# Substitutions at the Interface between a Minibinder and a FAS1-like Dehydratase Domain

The target is a FAS1-like dehydratase domain-containing protein from Alcaligenaceae, and the binder is a minibinder of 67 residues.

Target sequence: MPESGLIGKDLGSHQVPVSLFQVQFYAKVTGQTERLFFDEVYAKAQGYPSVVVPVGLLFGLEMNREDPYAWFTEVGLDAGKTLHASQEFICHGQCFAGDVLTFTSRVADVYTKKNGTLYFLDRHTRVENQDGKPVADLISVFVENRKS

Starting binder sequence: MSATDRQIQAAAAEVDRQYPGKLKRAKITALPADLLAAGEGSVDEFFAAVRRGNFPPPRVEVDEDVR

Backbone model:
């Protein structure tokens, strides 16, 4: 039986300020051609406060903390036996360079497959900007190899 | 960063390239739960293969924002 007592567990929050350089660097190294991702003059001319943050960067920003895997211990996951199985991005609004994003996470579900050999944990993260407005919901599924 | 984290990051960057500013939802699956559960082989051997980078490209599902 999975540890259903973990469902709803608060995994805390952290804030990440988004710099113009971070967004431009990400766009360059990942080969982005959309000018909204790297050209601030163009983005401002289009009515945006600055360049737009791509979803791939949100994935990296979620990990931008001193110990991004510390929560594994809180929920009983063994980092040596756990892999990131899937990542979902649900977009609610744009965010921009200059924003301060708050990532707030909880355990959304725990379940097993293959007679308990595979233990799954769904982590949900709400991303909000400095005005408290939702930017995205991130759904991360982790799988731990547990021998039966 | 694990091998599947790197795959997910690379796939997310490709989604950004293909759907710039048009993304409502994206889901990237590096390890399909149903495929893992249906496999007859050792889970240990499969995880070891994944850590060595021996696994297929991730599945990508996208819903576009067409407004």
């Amino acid at each position: 039986m999975p540890e259903s007592g973990l469902i709803g567990k608060d995994l805390g929050s952290h804030q990440v300020p988004v710099s113009l350089f971070q967004v431009q660097f990400y766009a360059k190294v990942t080969g982005q051609t959309e000018r909204l991702f790297f050209d601030e003059v163009y983005a401002k001319a289009q009515g945006y406060p600055s360049v737009v943050v791509p979803v791939g960067l949100l994935f990296g920003l979620e990990m931008n903390r001193e110990d991004p895997y510390a929560w594994f211990t809180e929920v009983g996951l063994d980092a040596g036996k756990t892999l990131h199985a899937s990542q979902e991005f649900i977009c609610h609004g744009q965010c921009f360079a200059g924003d301060v994003l708050t990532f707030t996470s909880r355990v959304a579900d725990v379940y097993t497959k293959k007679n308990g050999t595979l233990y799954f944990l769904d982590r949900h993260t709400r991303v909000e900007n400095q005005d408290g407005k939702p930017v995205a919901d991130l759904i991360s599924v982790f799988v731990e190899n547990r021998k039966s | 960063m694990s091998a599947t984290d790197r795959q997910i990051q690379a796939a997310a960057a490709e989604v950004d390239r293909q759907y710039p500013g048009k993304l409502k939802r994206a889901k990237i699956t590096a390890l399909p739960a149903d495929l893992l559960a249906a496999g007859e082989g050792s889970v240990d051997e499969f995880f070891a293969a994944v850590r060595r980078g021996n696994f297929p490209p991730p599945r990508v599902e996208v819903d576009e924002d067409v407004r």

The structures are models and the outcomes are computed as well: each is a predicted change in binding, not a measured one.

## Helix 1 and Strand 1

Step 1 applies p.Ala13Leu + p.Pro20Lys + p.Leu36Met to the starting design, which is the current lead. On binder helix 1, Ala13 packs against target Thr30, and its backbone hydrogen-bonds to target Gln32. Pro20, in the loop after that helix, rests on target Glu34 and Phe37. Leu36, on helix 2, only brushes target Lys114 and Leu118. The model expects no appreciable change in affinity, so the starting design keeps its place. Leu13 reaches target Tyr26 as well as Thr30 but loses its backbone bond to Gln32; Lys20 keeps only light contact, while Met36 packs on target Leu118 and Val143. The added nonpolar contact may simply be offset by these losses.

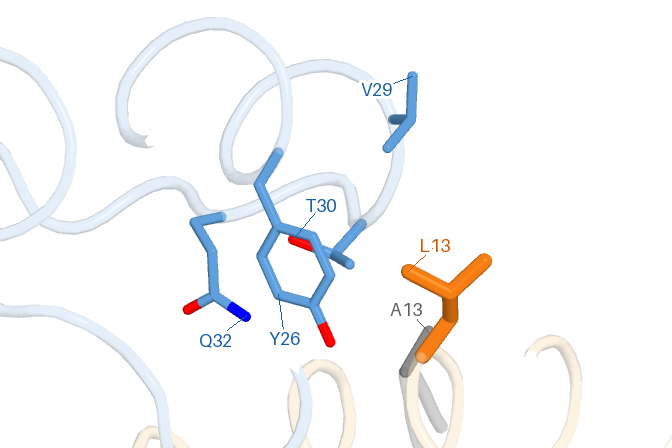
Close-up of p.Ala13Leu near target Tyr26, Val29, Thr30 and Gln32, with the old side chain in gray, the new one in orange and the target's residues in blue. These views use one predicted model apiece and draw its polar contacts as dashes; the text goes by what most predictions agree on, which may be fewer bonds.

Step 2 combines p.Gln9Leu + p.Lys24Val + p.Ala30Leu. The side chain of Gln9, on helix 1, hydrogen-bonds to the backbone of target Gly56 and packs on target Phe59. Lys24 opens strand 1 and pairs through its backbone with target Cys91; Ala30, just past the strand, pairs likewise with target Ala85. This version is more likely to bind, by the model, and all three substitutions enter the current lead. Leu9 gives up the polar bond and packs on target Tyr26 and Phe59, while Val24 and Leu30 keep their backbone pairings. A nonpolar side chain plausibly suits the aromatic surroundings of position 9, although the step cannot divide the gain among its three changes.

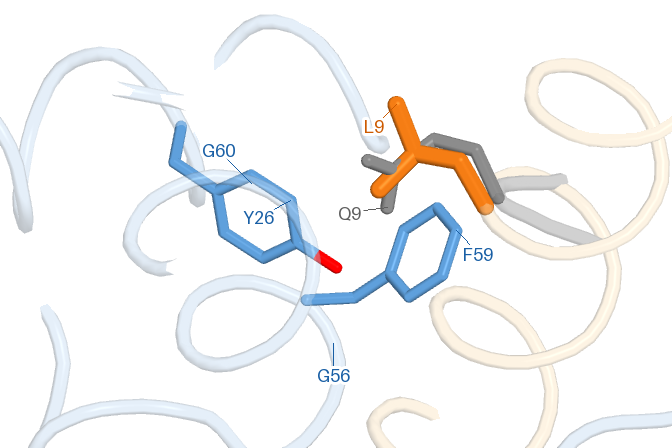
Close-up of p.Gln9Leu beside target Tyr26, Gly56, Phe59 and Gly60.

Step 3 tests p.Lys22Asp + p.Arg25Ser + p.Phe47Val. Lys22, in the loop before strand 1, grazes target Val55. Arg25, on the strand, forms a salt bridge with target Glu88 and packs on Ile90. Phe47, on helix 3, packs on target Leu83, Leu118, Val143 and Asn145. The trio is expected to reduce affinity and is set aside. Asp22 finds no lasting contact, Ser25 replaces the salt bridge with a hydrogen bond to the backbone of target Cys91, and Val47 merely grazes Leu83. The smaller side chain at 47 probably fills its nonpolar site less well, but its share of the loss is not isolated.

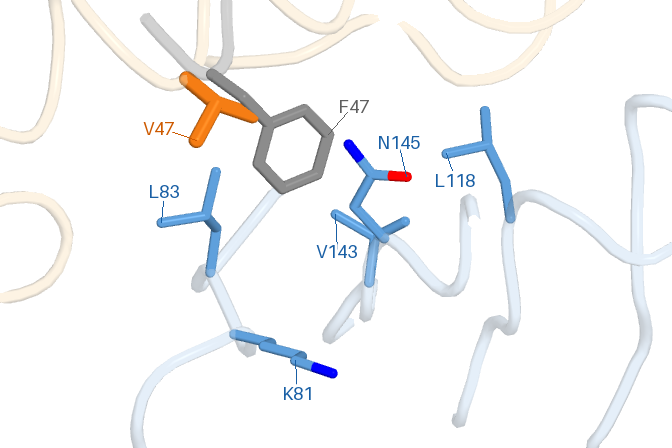
Close-up of p.Phe47Val near target Lys81, Leu83, Leu118, Val143 and Asn145.

## The N-terminus and the Loop before Strand 1

Step 4 introduces p.Met1Tyr + p.Gly21Thr + p.Ala26Asn. Met1, at the binder's N-terminus, lightly touches target Met63 and Tyr69. Gly21 makes a backbone hydrogen bond to target Gln94, and Ala26, within strand 1, pairs backbone to backbone with target Phe89. A predicted loss follows, and the current lead is unchanged. Tyr1 now packs on Met63; Thr21 keeps its bond and adds packing on target Glu34, Leu36, Phe37 and Val52; Asn26 keeps its pairing and packs on Phe89. Since these contacts mostly grow, they do not explain the loss.

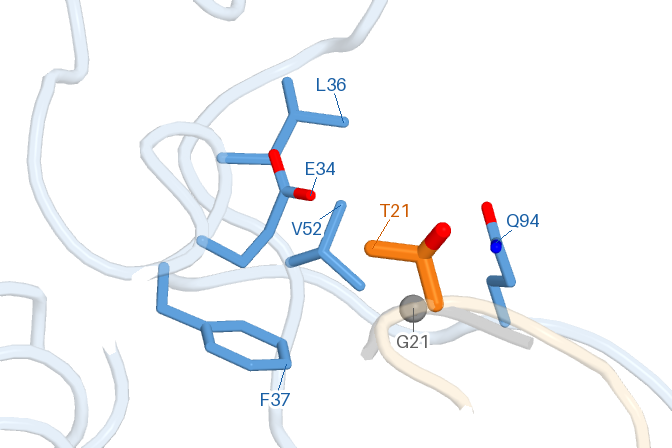
Close-up of p.Gly21Thr near target Glu34, Leu36, Phe37, Val52 and Gln94.

Step 5 pairs p.Met1Val + p.Leu23Phe. Met1 has the same faint contacts as before, while Leu23, in the loop leading into strand 1, packs on target Cys91, His92, Gly93 and Gln94. Predicted affinity stays about level, and neither substitution is kept. Val1 only brushes target Tyr69. Phe23 packs on target Val55 and Cys91 but leaves the other three residues, and the neighbouring Gly21 loses its bond to Gln94. The larger aromatic ring seems to exchange one set of contacts for another.

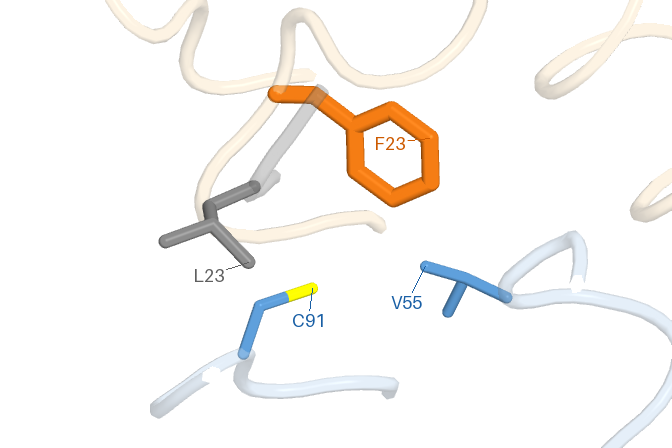
Close-up of p.Leu23Phe near target Val55 and Cys91, with the old binder laid onto the new pose.

Step 6 returns to the same loop with p.Leu23Met + p.Asp44Lys. Leu23 has the four neighbours just described; Asp44, on helix 3, has slight contact with target Asn145 and Lys147. The model sees no real difference, and the current lead stands. Met23 still packs on target Cys91, Gly93 and Gln94, whereas Lys44 has no steady partner. Methionine is nonpolar and close to leucine in size, which may be why the exchange costs little.

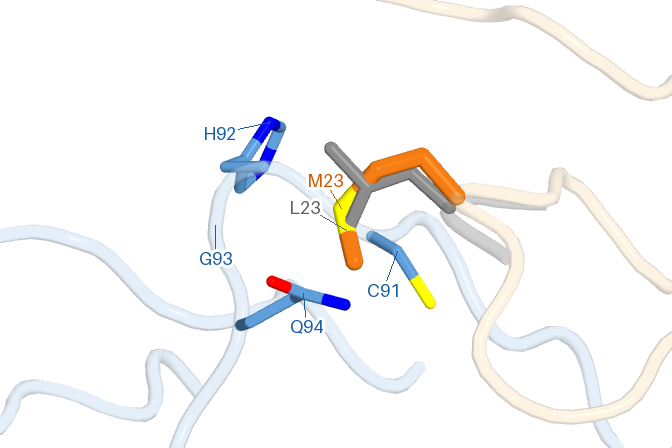
Close-up of p.Leu23Met near target Cys91, His92, Gly93 and Gln94.

## Loops Flanking Strand 1

Step 7 brings together p.Leu31Phe + p.Ala37Asp + p.Asp65Arg. Leu31, in the loop after strand 1, pairs through its backbone with target Ala85 and packs on Ala85 and Val143. Ala37, on helix 2, barely meets target Lys114, and Asp65, near the C-terminus, has no steady contact. The combination is expected to enhance affinity, and its three substitutions join Leu9, Val24 and Leu30 in the current lead. Phe31 keeps the pairing and packs on target Ala85, Leu118, Phe120 and Val143. Arg65 hydrogen-bonds to target His92 and to the backbone of Cys91; Asp37 still makes only light contact. The larger aromatic side chain at 31 likely covers more nonpolar surface, though the gain belongs to the set.

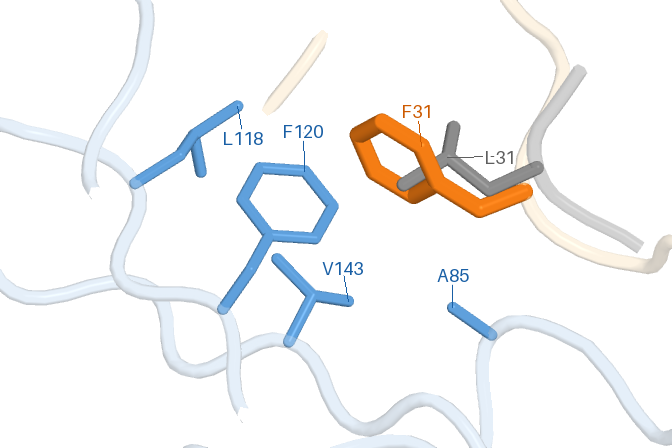
Close-up of p.Leu31Phe near target Ala85, Leu118, Phe120 and Val143.

Step 8 examines p.Leu23Met + p.Leu30Val + p.Phe47Val. In this lead, Leu23 packs on target His92, Gly93 and Gln94, Leu30 pairs with the backbone of target Ala85, and Phe47 packs on target Lys81, Leu83, Val143 and Asn145. The result is less likely to bind, by the model, and is not carried forward. Met23 adds contact with target Cys91 and Val30 retains its pairing, but Val47 scarcely touches Asn145. Lost packing at 47 is again a reasonable suspect, with a contribution from Val30 not excluded.

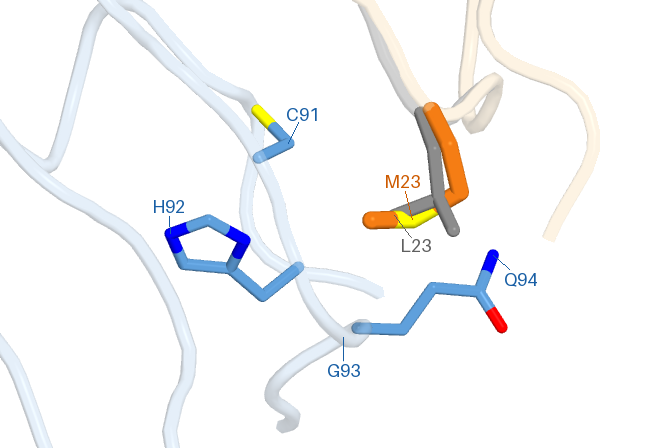
Close-up of p.Leu23Met near target Cys91, His92, Gly93 and Gln94.

Step 9 joins p.Gly21Thr + p.Leu23Gln. Gly21 offers only its backbone bond to target Gln94, and Leu23 packs on target His92, Gly93 and Gln94. Affinity is predicted to hold roughly steady, so both positions revert. Thr21 again packs on target Glu34, Leu36, Phe37 and Val52 while keeping its bond. Gln23 packs on Gly93 and hydrogen-bonds to its backbone, but leaves His92 and Gln94. The new contacts at 21 may balance those given up at 23.

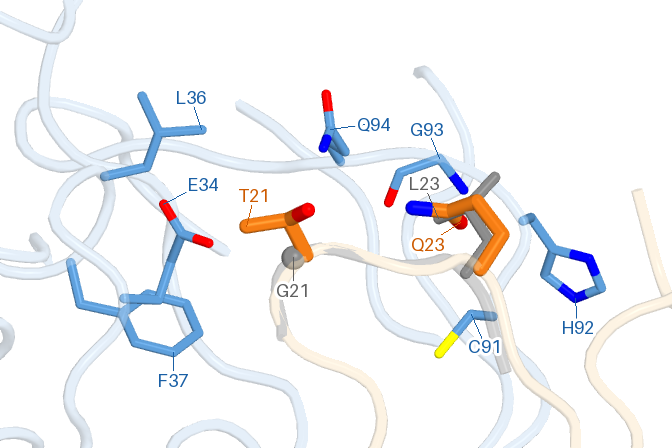
Close-up of p.Gly21Thr + p.Leu23Gln near target Glu34, Leu36, Phe37, Cys91, His92, Gly93 and Gln94.

## Along Helix 1

Step 10 consists of p.Thr4Gln + p.Phe55Pro. Thr4, early in helix 1, packs on target Leu83 and His84, and its side chain hydrogen-bonds to the backbone of His84. Phe55, in the loop after helix 3, has no steady contact with the target. The model returns a predicted gain, and both substitutions are carried forward. Gln4 preserves the bond and the packing on His84 but leaves Leu83; Pro55 remains without a partner. These contacts do not account for the improvement, nor does the step show which change matters.

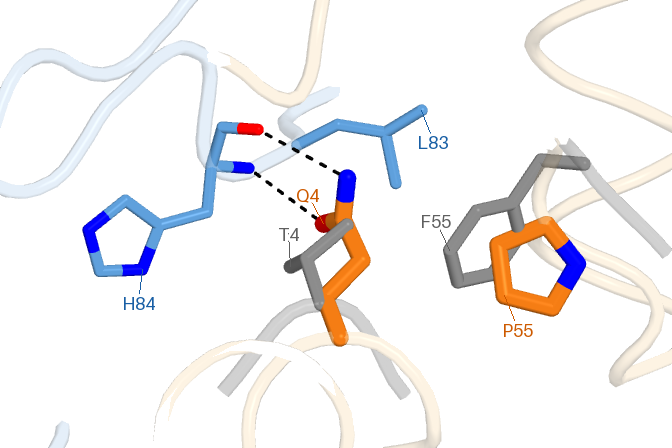
Close-up of p.Thr4Gln + p.Phe55Pro, with target Leu83 and His84 drawn.

Step 11 makes p.Gln4Leu + p.Ala12Tyr + p.Val24Ile. Gln4 has the His84 contacts just described, Ala12 packs on target Phe89 from helix 1, and Val24 pairs with the backbone of target Cys91. Together they are expected to reduce affinity, and the current lead remains. Leu4 packs on target Leu83 without any hydrogen bond. Tyr12 spreads over target Val55, Gly56, Phe59, Gln87 and Phe89 and bonds to the backbone of Phe89; Ile24 keeps its pairing and adds Val55 and Phe89. Losing the polar bond at 4 may contribute, but the wider packing elsewhere leaves the loss largely unexplained.

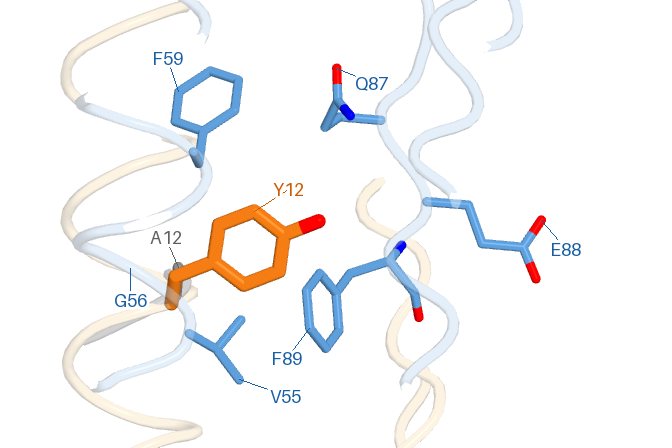
Close-up of p.Ala12Tyr near target Val55, Gly56, Phe59, Gln87, Glu88 and Phe89.

Step 12 substitutes p.Ala13His + p.Ala38Gln. Ala13 packs on target Thr30 with a backbone bond to Gln32; Ala38, between helices 2 and 3, has a backbone bond to target Lys114. No meaningful shift in affinity is predicted, and the alanines stay. His13 packs on Thr30 and Gln32 but loses the backbone bond, while Gln38 keeps its own. Added side-chain contact at 13 may offset the missing bond.

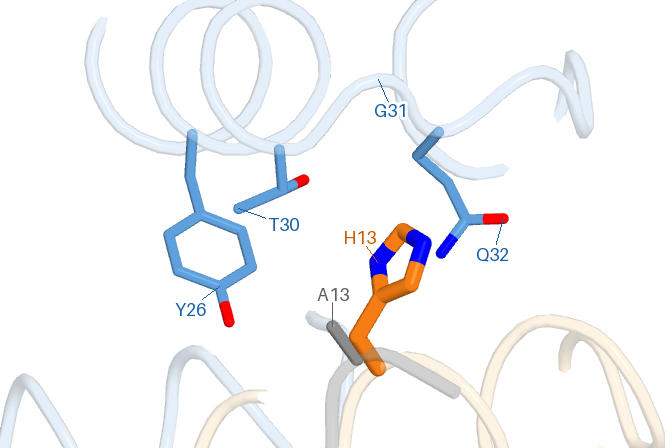
Close-up of p.Ala13His near target Tyr26, Thr30, Gly31 and Gln32.

Step 13 changes p.Ile8Val + p.Val24Tyr + p.Arg65Glu. Ile8, on helix 1, packs on target Phe59, His84, Gln87 and Phe89; Val24 contributes its backbone pairing with Cys91, and Arg65 its bonds to His92 and the Cys91 backbone. By the model, binding is about as likely as before, and the current lead is retained. Val8 loses only His84, Tyr24 keeps its pairing and packs on target Val55 and Cys91, and Glu65 has no steady contact. Tyrosine's extra packing may compensate for the bonds lost at 65.

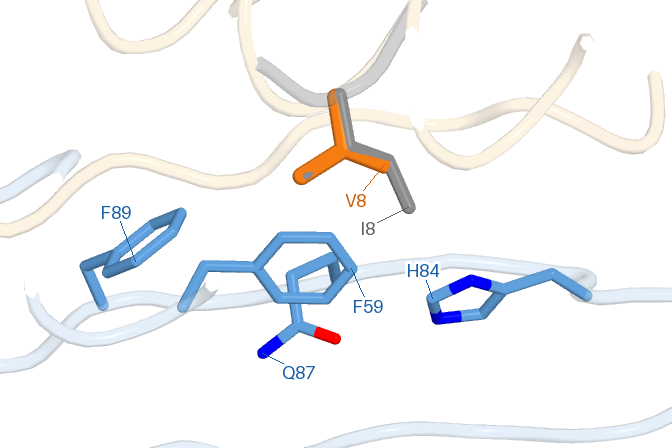
Close-up of p.Ile8Val near target Phe59, His84, Gln87 and Phe89.

## Strand 1, Helix 2 and Helix 3

Step 14 evaluates p.Val24Leu + p.Phe31Leu + p.Leu36Glu. Val24 pairs with target Cys91; Phe31 pairs with Ala85 and packs on Ala85, Leu118 and Val143; Leu36 packs on target Lys113, with a backbone bond to Lys114. The set brings a predicted loss and goes no further. Leu24 keeps its pairing, Leu31 packs on target Ala85 and Phe120 but not on Leu118 or Val143, and Glu36 keeps only its backbone bond. The smaller, non-aromatic side chain at 31 may cover the nonpolar surface less fully, although the other two changes could also contribute.

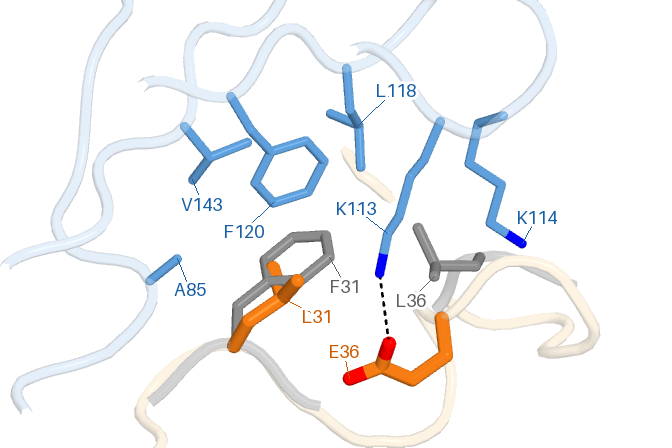
Close-up of p.Phe31Leu + p.Leu36Glu near target Ala85, Lys113, Lys114, Leu118, Phe120 and Val143.

Step 15 couples p.Lys27Arg + p.Arg51Ala. Lys27, on strand 1, packs on target Glu88. Arg51, on helix 3, packs on target Gly80 and hydrogen-bonds to the backbone of Ala79, Gly80 and Thr82. The predicted affinity is essentially unaltered, and both original residues remain. Arg27 adds a salt bridge with Glu88, while Ala51 reaches nothing steadily. The new charge pairing may offset the bonds lost at 51.

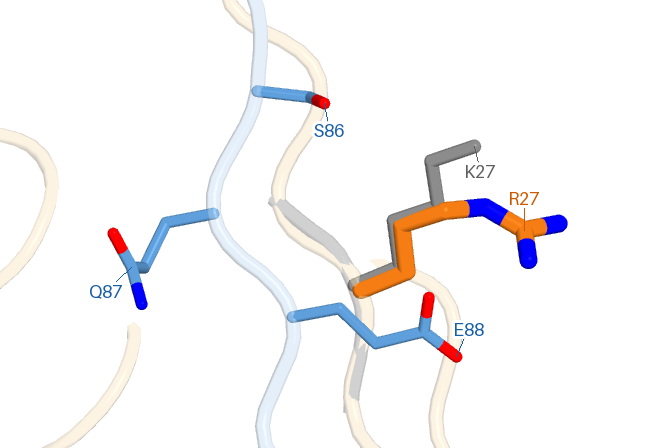
Close-up of p.Lys27Arg near target Ser86, Gln87 and Glu88.

Step 16 assembles p.Gly21Ile + p.Arg25Asn + p.Arg51Asn. Gly21 has its backbone bond to target Gln94, Arg25 its salt bridge with Glu88 and packing on Ile90, and Arg51 the backbone bonds just described. The model again finds little to separate the new version from the current lead, which stays. Ile21 keeps its bond and packs on target Glu34, Leu36 and Val52. Asn25 still packs on Ile90 and bonds to the Cys91 backbone, without the salt bridge; Asn51 barely meets Gly80 and Leu83. Nonpolar contact at 21 may make up for weaker polar contacts elsewhere.

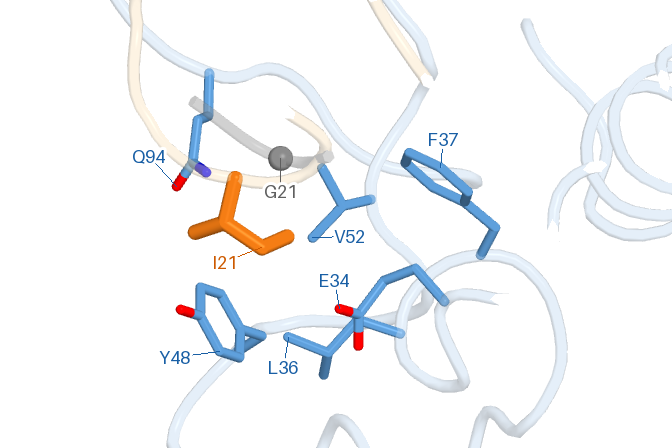
Close-up of p.Gly21Ile near target Glu34, Leu36, Phe37, Tyr48, Val52 and Gln94.

Step 17 unites p.Gln4Arg + p.Asp16Leu + p.Phe47Ser. Gln4 bonds to the backbone of target His84. Asp16, on helix 1, packs on target Pro54 and Val55, and its side chain hydrogen-bonds to the backbone of Val55 and Gly56. Phe47 packs on target Lys81, Leu83, Val143 and Asn145. A large predicted loss results, and none of the three is adopted. Arg4 hardly touches Leu83 and His84, Leu16 retains its packing but not its bonds, and Ser47 only skims Leu83. Lost polar bonds and lost aromatic packing together offer a plausible reason, but their shares cannot be separated.

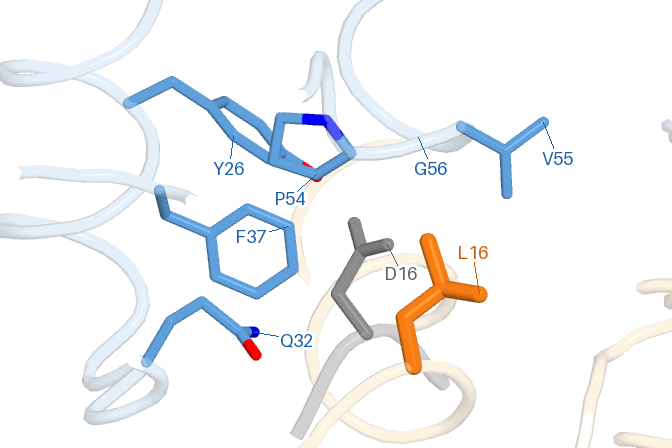
Close-up of p.Asp16Leu near target Tyr26, Gln32, Phe37, Pro54, Val55 and Gly56.

## The Resulting Complex

The overall best is the lead established in step 10. It carries p.Thr4Gln + p.Gln9Leu + p.Lys24Val + p.Ala30Leu + p.Leu31Phe + p.Ala37Asp + p.Phe55Pro + p.Asp65Arg, with a large predicted gain over the starting design.

Final binder sequence: MSAQDRQILAAAAEVDRQYPGKLVRAKITLFPADLLDAGEGSVDEFFAAVRRGNPPPPRVEVDERVR

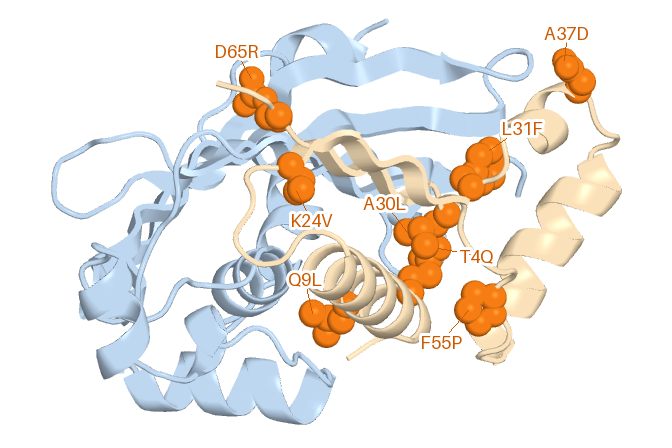
The whole final complex, with the target in pale blue, the binder in pale orange and the side chains that differ from the start as orange spheres.

## What This Target Wants from a Binder

The predictions favor a binder whose strand 1 pairs with the target strand from Ala85 to Cys91, flanked by nonpolar packing. At binder position 47, phenylalanine is the clearest preference: every set that replaces it with valine or serine fares worse, though always in company. Position 31 also appears to favor phenylalanine, since gaining it accompanies a predicted gain and losing it a predicted loss. Leucine at 9 suits target Tyr26 and Phe59, on the evidence of one combined step.

Polar side chains seem useful where they meet the target's backbone. Glutamine at 4 and aspartate at 16 both do so, and sets that remove these bonds fare worse, but neither effect is isolated. At 24, valine is a sound choice; tyrosine appears tolerated, while isoleucine and leucine occur only in weaker sets.

Other positions look forgiving. Position 23 accepts phenylalanine, methionine or glutamine without a clear predicted change, and 13, 21 and 51 also tolerate variation in at least some combinations. The salt bridge from Arg25 to target Glu88 and the bonds from Arg65 look helpful but not indispensable.

The predictions advise against shrinking the side chain at 47, or giving up the polar bonds at 4 and 16 for nonpolar packing alone. They also caution against counting contacts as proof of improvement: the sets containing Asn26 or Tyr12 gain contacts and still fare worse.